The target was subunit F of the archaeal A1A0-type ATP synthase.

Target sequence: MRIIAIGSRVFVTSFQLAGVKGVKVESSAEALAEINKMGDTSDVGLVLLSDDIGKEIRTQLTTLRAKRPIPLIFELPSPGSKKEKVDYRALLKQILGV

Starting antibody Fv, with heavy chain (HC) and light chain (LC) each numbered sequentially: VH: QVQLQESGPGLVKPSETLSLTCTVSGFPISSYEWHWVRQAPGKGLEWLGVIYKSGNPKYNTPFTSRLTISVDTSKNQFSLKLSSVTAADTAVYYCARVADLTFDHWGQGTLVTVSS VL: EIVLTQSPDFQSVTPKEKVTITCRASQSVYDFLHWYQQKPDQSPKLLIKHASTLESGIPSRFSGSGSGTDFTLTINSLEAEDAATYYCQQDDAKSVTFGQGTKLEIK

Predicted complex (target, then binder):
């Protein structure tokens, strides 16, 4: 099962060194379209979604989570949303239980 | 509150460039996606394109060769240029904001007539 | 491109009656279909978002239903001010498309 990061260029680049594939999106509509594809024929088990996108599609994400247990969708703080730099490696370790 | 206002010439000659500006108040323009939609007299709504938060545009396929959408963040404005116009480009032009995948705020629209 | 086809194109209606307008998508849009009202010489106004969620400030006589490809806008007990053209809309991240519109007139 693959892990995919979805968000801005900065967000997805933050995961590339950890071997997480990124899908750069310009809009919440693009993010939703990518997530919807994963429910059909994808081997993706986990999606790391930038929370600035997740907030714009909250209702749709709630529906997807209710219908489809996989992929799991975790919303993470977007780059620049906090005063201190987000430690994405630490957050990923927490999600994975390591 | 968000308000949008279209401005620009109401009459454009065939083969020339239609140029419109949307002035946004109430929010920084960099916080949302901004769209252009038009409506020919007596016809339905037609999406022209978008400028994303990144400043990158996307255009509806029939317009990709003629349409330019740009943003000026210092003036809180975004613009439309449609080149090589014909009478078929006569329409009311709207600027609009998208939030939560919907057009939740619209300008009042401006009629542009393409005529000799 | 996803084509949205509305039915009917035009309807002449009596006040206080129930009105039903349909929108059919050429492929699934899940519940990401929205409805707008446009009165003569006015900008479109959002009525219903995400198939069934009523926008703030819109009278409760308006409702929406459906998912996938088949959607319905309902006006329960039509009022004279509801004479307008109604559009459905979707955004599949490739393009935004609108239905051709349904014009309601009062008899």
């Amino acid at each position: 099962m693959r892990i995919i990061a979805i968000g801005s260029r900065v967000f997805v680049t933050s995961f590339q060194l950890a071997g997480v594939k990124g899908v750069k999106v310009e809009s919440s509509a693009e993010a939703l379209a990518e997530i919807n594809k994963m429910g059909d024929t994808s081997d993706v088990g986990l999606v790391l979604l930038s929370d600035d996108i997740g907030k714009e599609i909250r209702t749709q994400l709630t529906t997807l989570r209710a219908k489809r247990p996989i992929p799991l969708i975790f919303e993470l703080p977007s780059p620049g949303s906090k005063k201190e730099k987000v430690d994405y490696r630490a957050l990923l370790k927490q999600i994975l239980g390591v | 509150q968000v308000q949008l206002q279209e401005s620009g010439p109401g009459l454009v000659k065939p083969s020339e460039t239609l140029s419109l500006t949307c002035t946004v108040s109430g929010f920084p323009i960099s916080s949302y996606e901004w769209h252009w939609v038009r409506q020919a007299p007596g016809k339905g709504l037609e999406w022209l394109g978008v400028i994303y938060k990144s400043g990158n545009p996307k255009y509806n396929t029939p317009f990709t060769s003629r349409l330019t959408i740009s943003v000026d963040t210092s003036k809180n404005q975004f613009s439309l240029k449609l080149s090589s116009v014909t009478a078929a480009d006569t329409a009311v032009y709207y600027c609009a904001r998208v939030a939560d995948l919907t057009f939740d705020h619209w300008g009042q629209g401006t009629l542009v007539t393409v005529s000799s | 491109e996803i084509v949205l086809t509305q039915s009917p194109d035009f309807q002449s209606v009596t006040p206080k009656e129930k009105v039903t307008i349909t929108c059919r998508a050429s492929q699934s849009v899940y519940d990401f279909l929205h409805w707008y009202q446009q009165k003569p010489d006015q900008s479109p106004k959002l009525l219903i978002k995400h198939a069934s969620t009523l926008e703030s400030g819109i009278p409760s006589r308006f409702s929406g239903s459906g998912s996938g490809t088949d959607f319905t806008l309902t006006i329960n007990s039509l009022e004279a001010e509801d004479a307008a053209t109604y559009y459905c809309q979707q955004d599949d991240a490739k393009s935004v498309t609108f239905g051709q519109g349904t014009k309601l007139e009062i008899k």

All structures were computed, as was every verdict on whether a mutation strengthened, weakened or maintained binding; nothing was measured.

The first design changed K to H at HC position 53 and A to F at LC position 93, and predicted binding was reduced relative to the starting template. HC K53 had no consistent partner, while LC A93 rested against target A29 and E30. The variant could not be placed reliably. A ring may have crowded that helix, but neither mutation was tested alone.

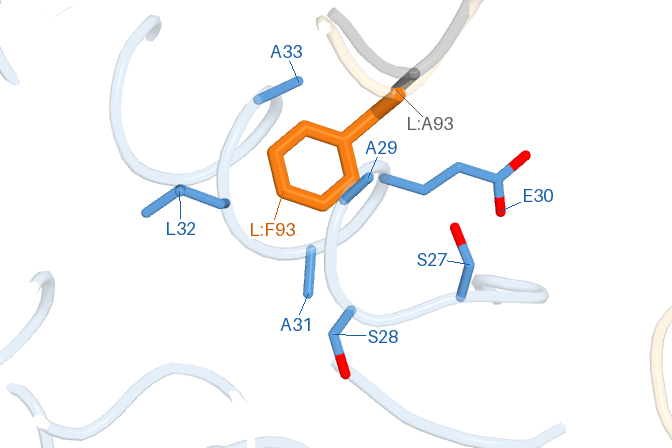
A to F at LC position 93, overlaid on the template's pose near target A29 and E30, with the old side chain gray, the new one orange and target residues blue. Throughout, dashed lines are the polar contacts of just the one model drawn; the text counts only contacts that most of the models share.

Changing Y to K at LC position 30 was predicted to impair binding. This CDR-L1 tyrosine had packed against target N36, and no dependable binding mode emerged with lysine. A flexible, charged chain was probably a poor substitute for the flat ring.

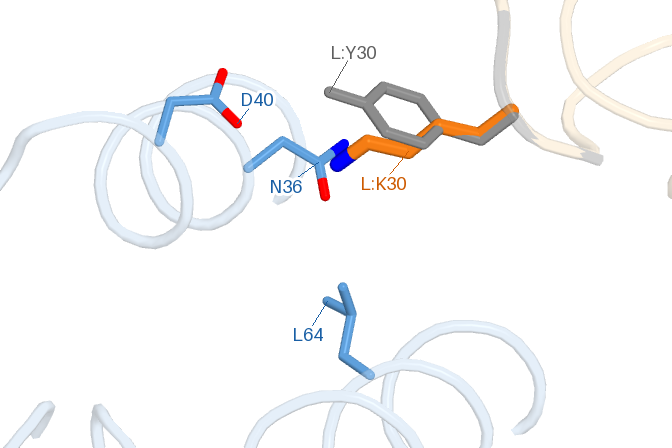
Y to K at LC position 30, superposed on the template's pose, with target N36, D40 and L64.

The design with S to H at HC position 54 was inferior by the score. The serine, in CDR-H2, had hydrogen-bonded to E26 in a target loop. Histidine can also donate a hydrogen bond, but its bulk may not have fitted, and the modelled complex was uncertain.

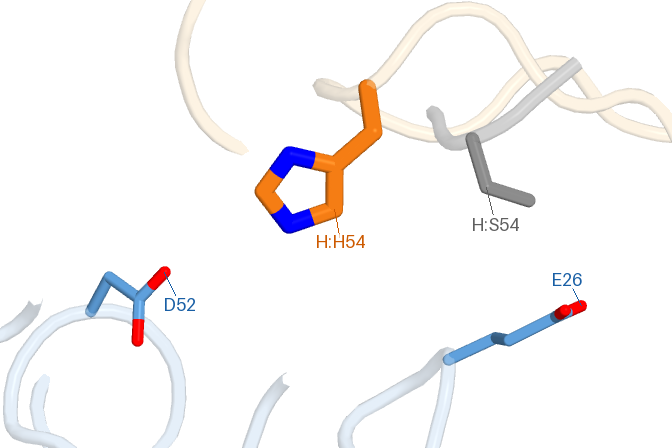
S to H at HC position 54, with target E26 and D52.

With Y to H at HC position 52, predicted binding was reduced. The tyrosine had lain against target E26 and S27, whereas the histidine's contacts could not be established. Its smaller, more polar ring presumably covered that loop less well.

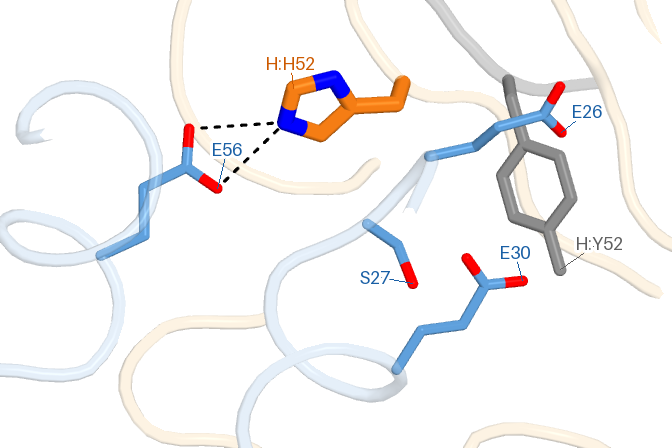
Y to H at HC position 52, near target E26 and S27.

Mutating N to S at HC position 56 was predicted to impair binding. The asparagine had supplied another hydrogen bond to target E26. Serine may have been too short to reach the carboxylate, though there was no trustworthy pose to check.

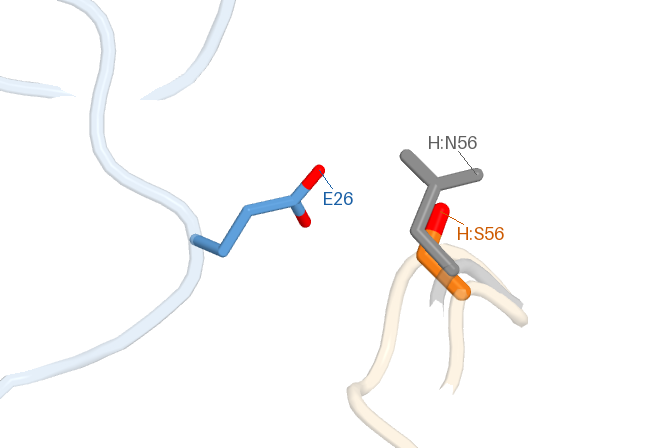
N to S at HC position 56, with target E26.

Pairing S to E at HC position 54 with A to H at LC position 93 gave a design that was inferior by the score. Its placement was unresolved. An acid replacing the hydrogen-bond donor to target E26 could have caused repulsion, and histidine could have crowded target A29 and E30, where alanine had fitted.

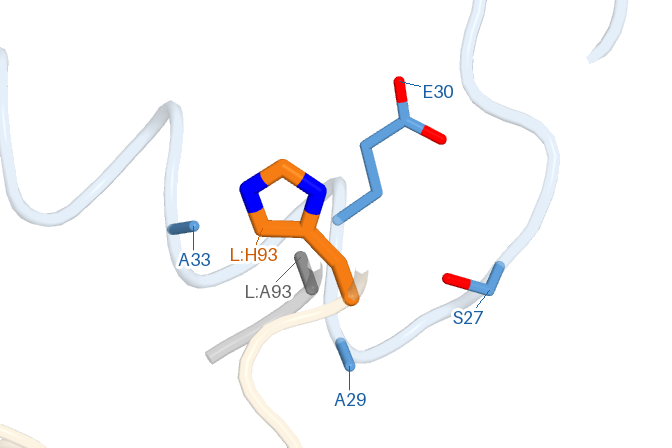
A to H at LC position 93, near target A29, E30 and A33.

Predicted binding was reduced when Y to E at LC position 30 accompanied F to Q at LC position 32. The tyrosine had covered target N36, and the phenylalanine target L32 and Q60. Without these rings the Fv had no clear docking position, suggesting that polar chains could not replace their combined packing.

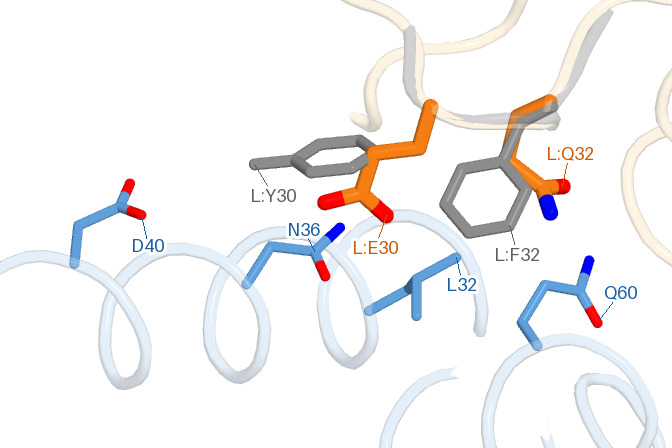
Y to E at LC position 30 and F to Q at LC position 32, overlaid on the template's pose, with target L32, N36 and Q60.

A design carrying N to E at HC position 56 was inferior by the score. Unlike asparagine, a charged glutamate cannot donate a hydrogen bond to target E26 and would be expected to repel it. The pose was unreliable, but alongside the serine result this suggested a need for a donor with enough reach.

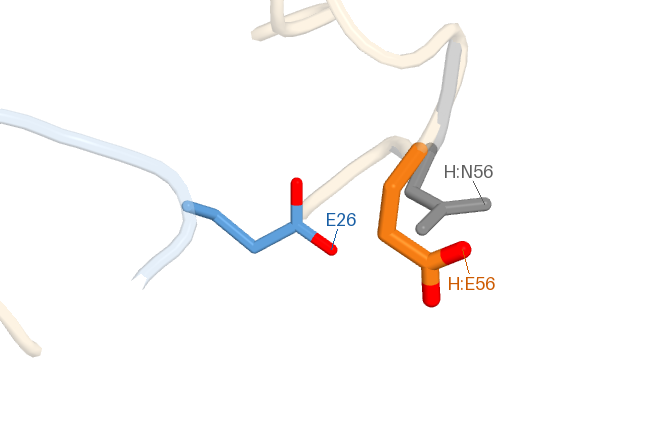
N to E at HC position 56, superposed on the template's pose beside target E26.

Together, D to Q at LC position 31 and A to Y at LC position 93 were predicted to impair binding. The aspartate had only grazed target T63, and the alanine had sat against target A29 and E30; the new contacts were undetermined. Every ring tried at LC position 93 had now accompanied a loss, hinting at limited room, although always with a second mutation present.

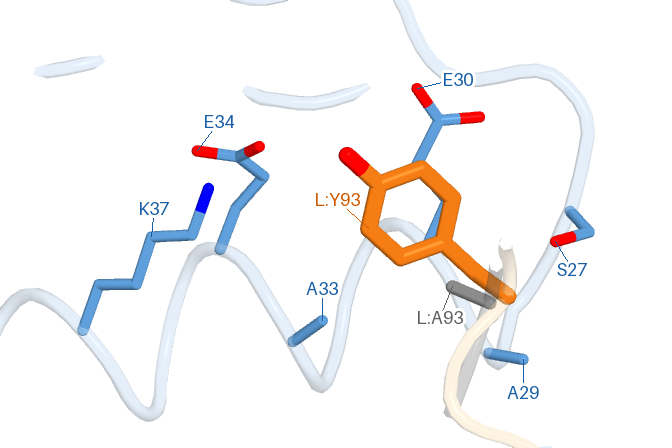
A to Y at LC position 93, with target A29, E30 and A33.

With D to Q at HC position 100, predicted binding was greatly improved. The CDR-H3 aspartate had made only glancing contact with target E56, I57 and Q60, whereas glutamine formed a backbone hydrogen bond with E56. Removing a negative charge beside that glutamate plausibly let the loop settle against the helix. This design became the template.

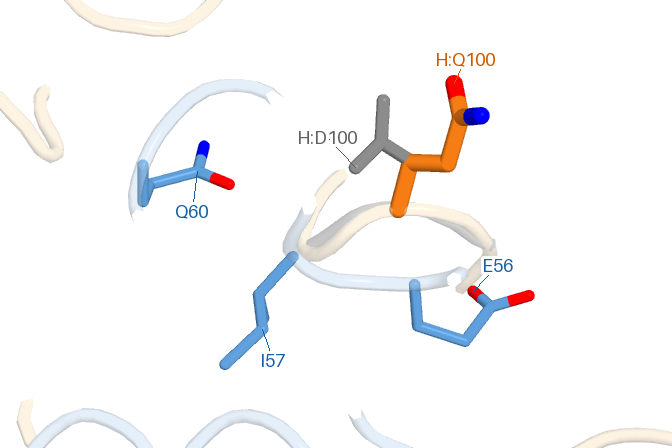
D to Q at HC position 100, with target E56, I57 and Q60.

Substituting Y to P at HC position 52 made the design far inferior by the score. The ring that had packed against target E26 and S27 was gone, and no convincing complex was modelled. Proline may also have distorted CDR-H2, which carried the hydrogen-bond donors to that glutamate.

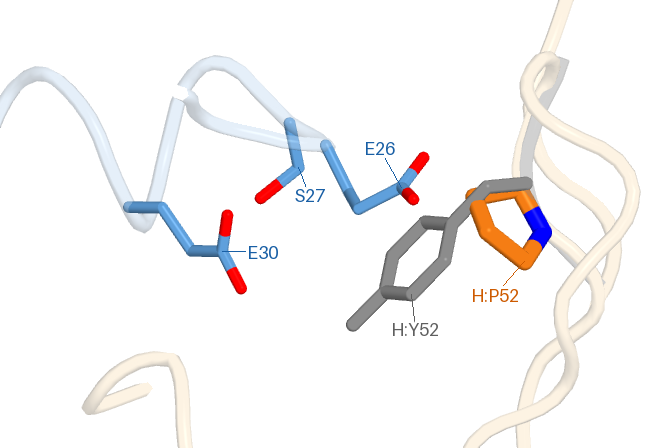
Y to P at HC position 52, overlaid on the template's pose near target E26 and S27.

Predicted binding was essentially unchanged by H to S at LC position 50. Both residues hydrogen-bonded to target Q60, so this CDR-L2 site seemed to depend more on a polar group than on a ring. The template kept histidine.

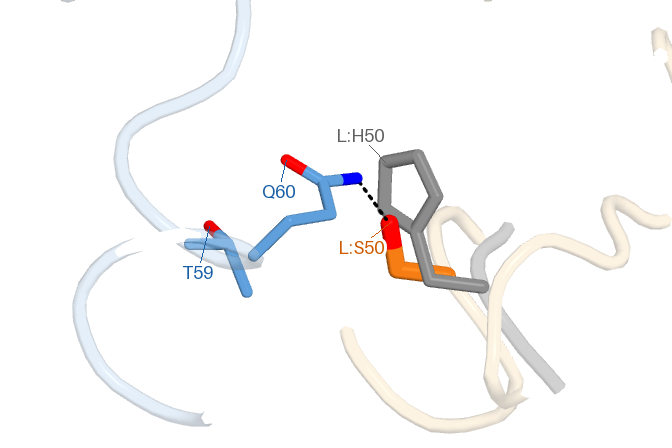
H to S at LC position 50, with target T59 and Q60.

Combining P to A at HC position 57 with A to G at LC position 93 gave a design about level with the template by the score. Neither residue at HC position 57 engaged the target consistently. Glycine loosened the contact with target A29 and E30, while LC D91 gained packing against A29, perhaps in compensation. The template stayed as it was.

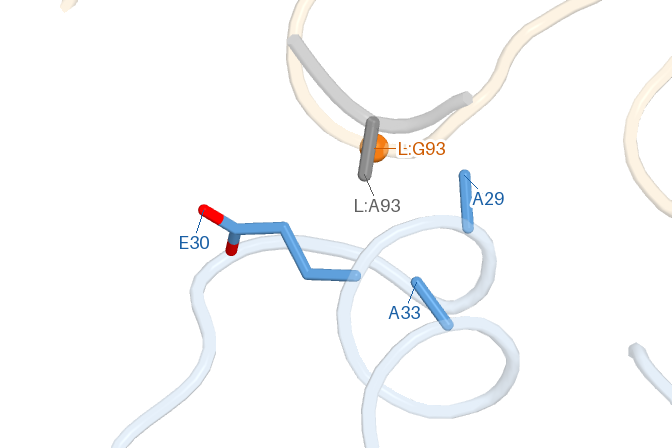
A to G at LC position 93, with target A29, E30 and A33.

The design joining F to W at LC position 32 with A to G at LC position 93 was superior by the score. In the template, phenylalanine had contacted target L32, N36 and Q60; tryptophan lay along L32, A33 and N36 on a single helix. Glycine again only brushed target A29 and E30, and LC D91 again packed against A29. Since glycine had brought no gain in the preceding pair, the broader indole was a plausible cause, though it was not tested alone. Both mutations entered the template.

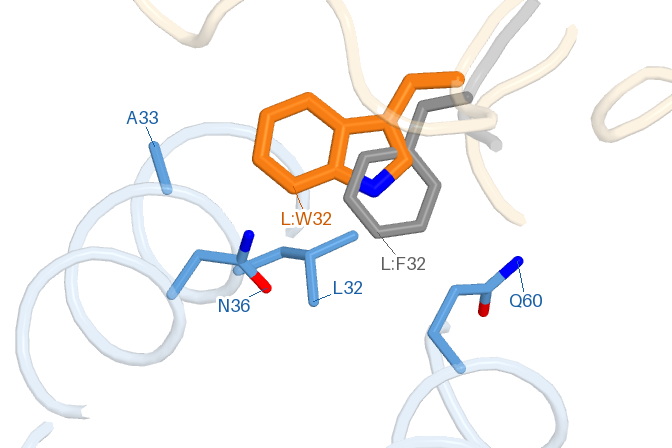
F to W at LC position 32, with target L32, A33, N36 and Q60.

Introducing L to Y at HC position 101 with Y to S at LC position 30 was predicted to impair binding severely. The leucine had nestled among target S28, A29 and I57, and the LC tyrosine against target N36. With no reliable placement, crowding at the first site could not be separated from lost packing at the second.

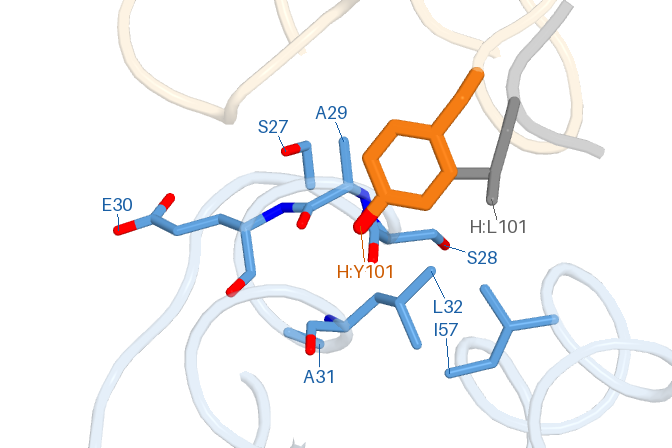
L to Y at HC position 101, superposed on the template's pose, with target S28, A29 and I57.

When L to F at HC position 101 came with G to D at LC position 93, predicted binding was sharply reduced. The binding mode was again uncertain. Phenylalanine may have fitted poorly into leucine's space by target S28, A29 and I57, while aspartate added an acid where glycine had skimmed target E30. Either could have explained the loss.

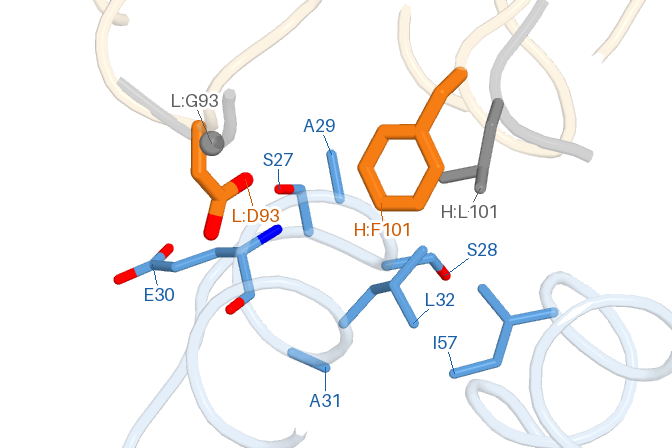
L to F at HC position 101 and G to D at LC position 93, overlaid on the template's pose near target A29, E30 and I57.

Changing Q to K at HC position 100 together with D to N at LC position 91 was predicted to improve binding. Lysine retained glutamine's backbone hydrogen bond and packing with target E56, while asparagine touched target A29 more lightly than aspartate had. These contacts did not explain the gain. Both mutations made the Fv more positive, which may have suited this acidic surface, and both were carried into the template.

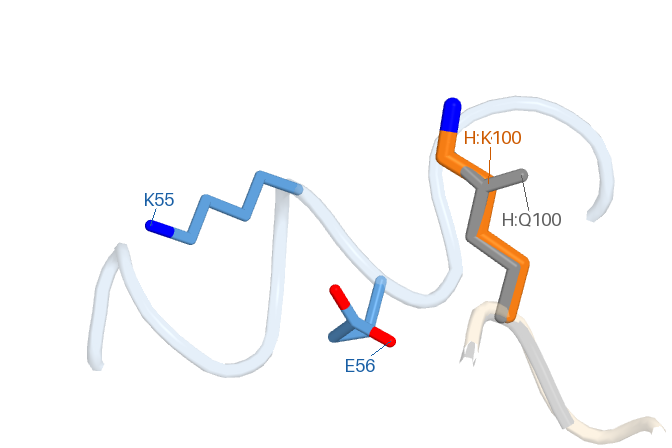
Q to K at HC position 100, with target K55 and E56.

The design with N to W at LC position 91 was inferior by the score. Tryptophan packed against target A29, which asparagine had scarcely reached, and new packing appeared between HC E33 and target S27 and between LC K94 and target E30. The added contacts left the loss unexplained, although accommodating so large a ring in CDR-L3 may have carried a cost.

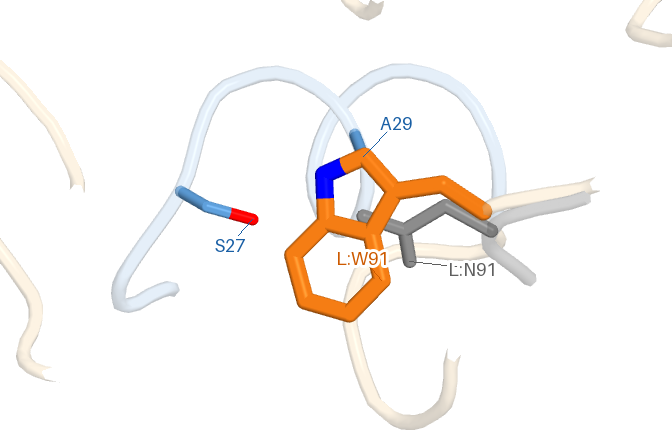
N to W at LC position 91, with target S27 and A29.

The best design overall was far superior to the start by the score and had a confidently modelled interface. It carried D to K at HC position 100 and, in the LC, F to W at position 32, D to N at position 91 and A to G at position 93.

Its sequence: VH: QVQLQESGPGLVKPSETLSLTCTVSGFPISSYEWHWVRQAPGKGLEWLGVIYKSGNPKYNTPFTSRLTISVDTSKNQFSLKLSSVTAADTAVYYCARVAKLTFDHWGQGTLVTVSS VL: EIVLTQSPDFQSVTPKEKVTITCRASQSVYDWLHWYQQKPDQSPKLLIKHASTLESGIPSRFSGSGSGTDFTLTINSLEAEDAATYYCQQNDGKSVTFGQGTKLEIK

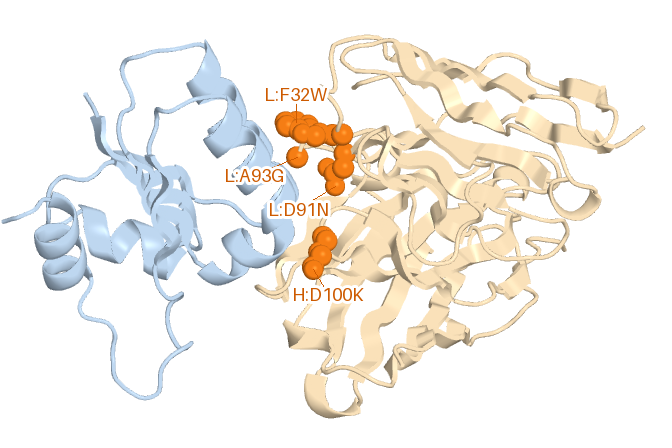
The whole final complex, with the target pale blue, the binder pale orange and side chains that differ from the start as orange spheres.

The predictions favored a binder that complemented the target's acids. HC position 100 did best with glutamine or lysine beside target E56. The HC donors S54 and N56 held target E26, with HC Y52 packed alongside, and in the best design HC K53 formed a salt bridge with target D52. Against the target helices, the models favored leucine at HC position 101 by A29 and I57, tyrosine at LC position 30 on N36, and tryptophan at LC position 32 along L32, A33 and N36. At LC position 50, either histidine or serine served as a partner for target Q60.

The predictions argued against acids facing target E26 or E56, and against giving up HC Y52 or LC Y30. They also favored a modest side chain over tryptophan at LC position 91. On the weaker evidence of paired mutations, LC position 93 was best kept as glycine or alanine, and HC position 101 free of aromatic rings.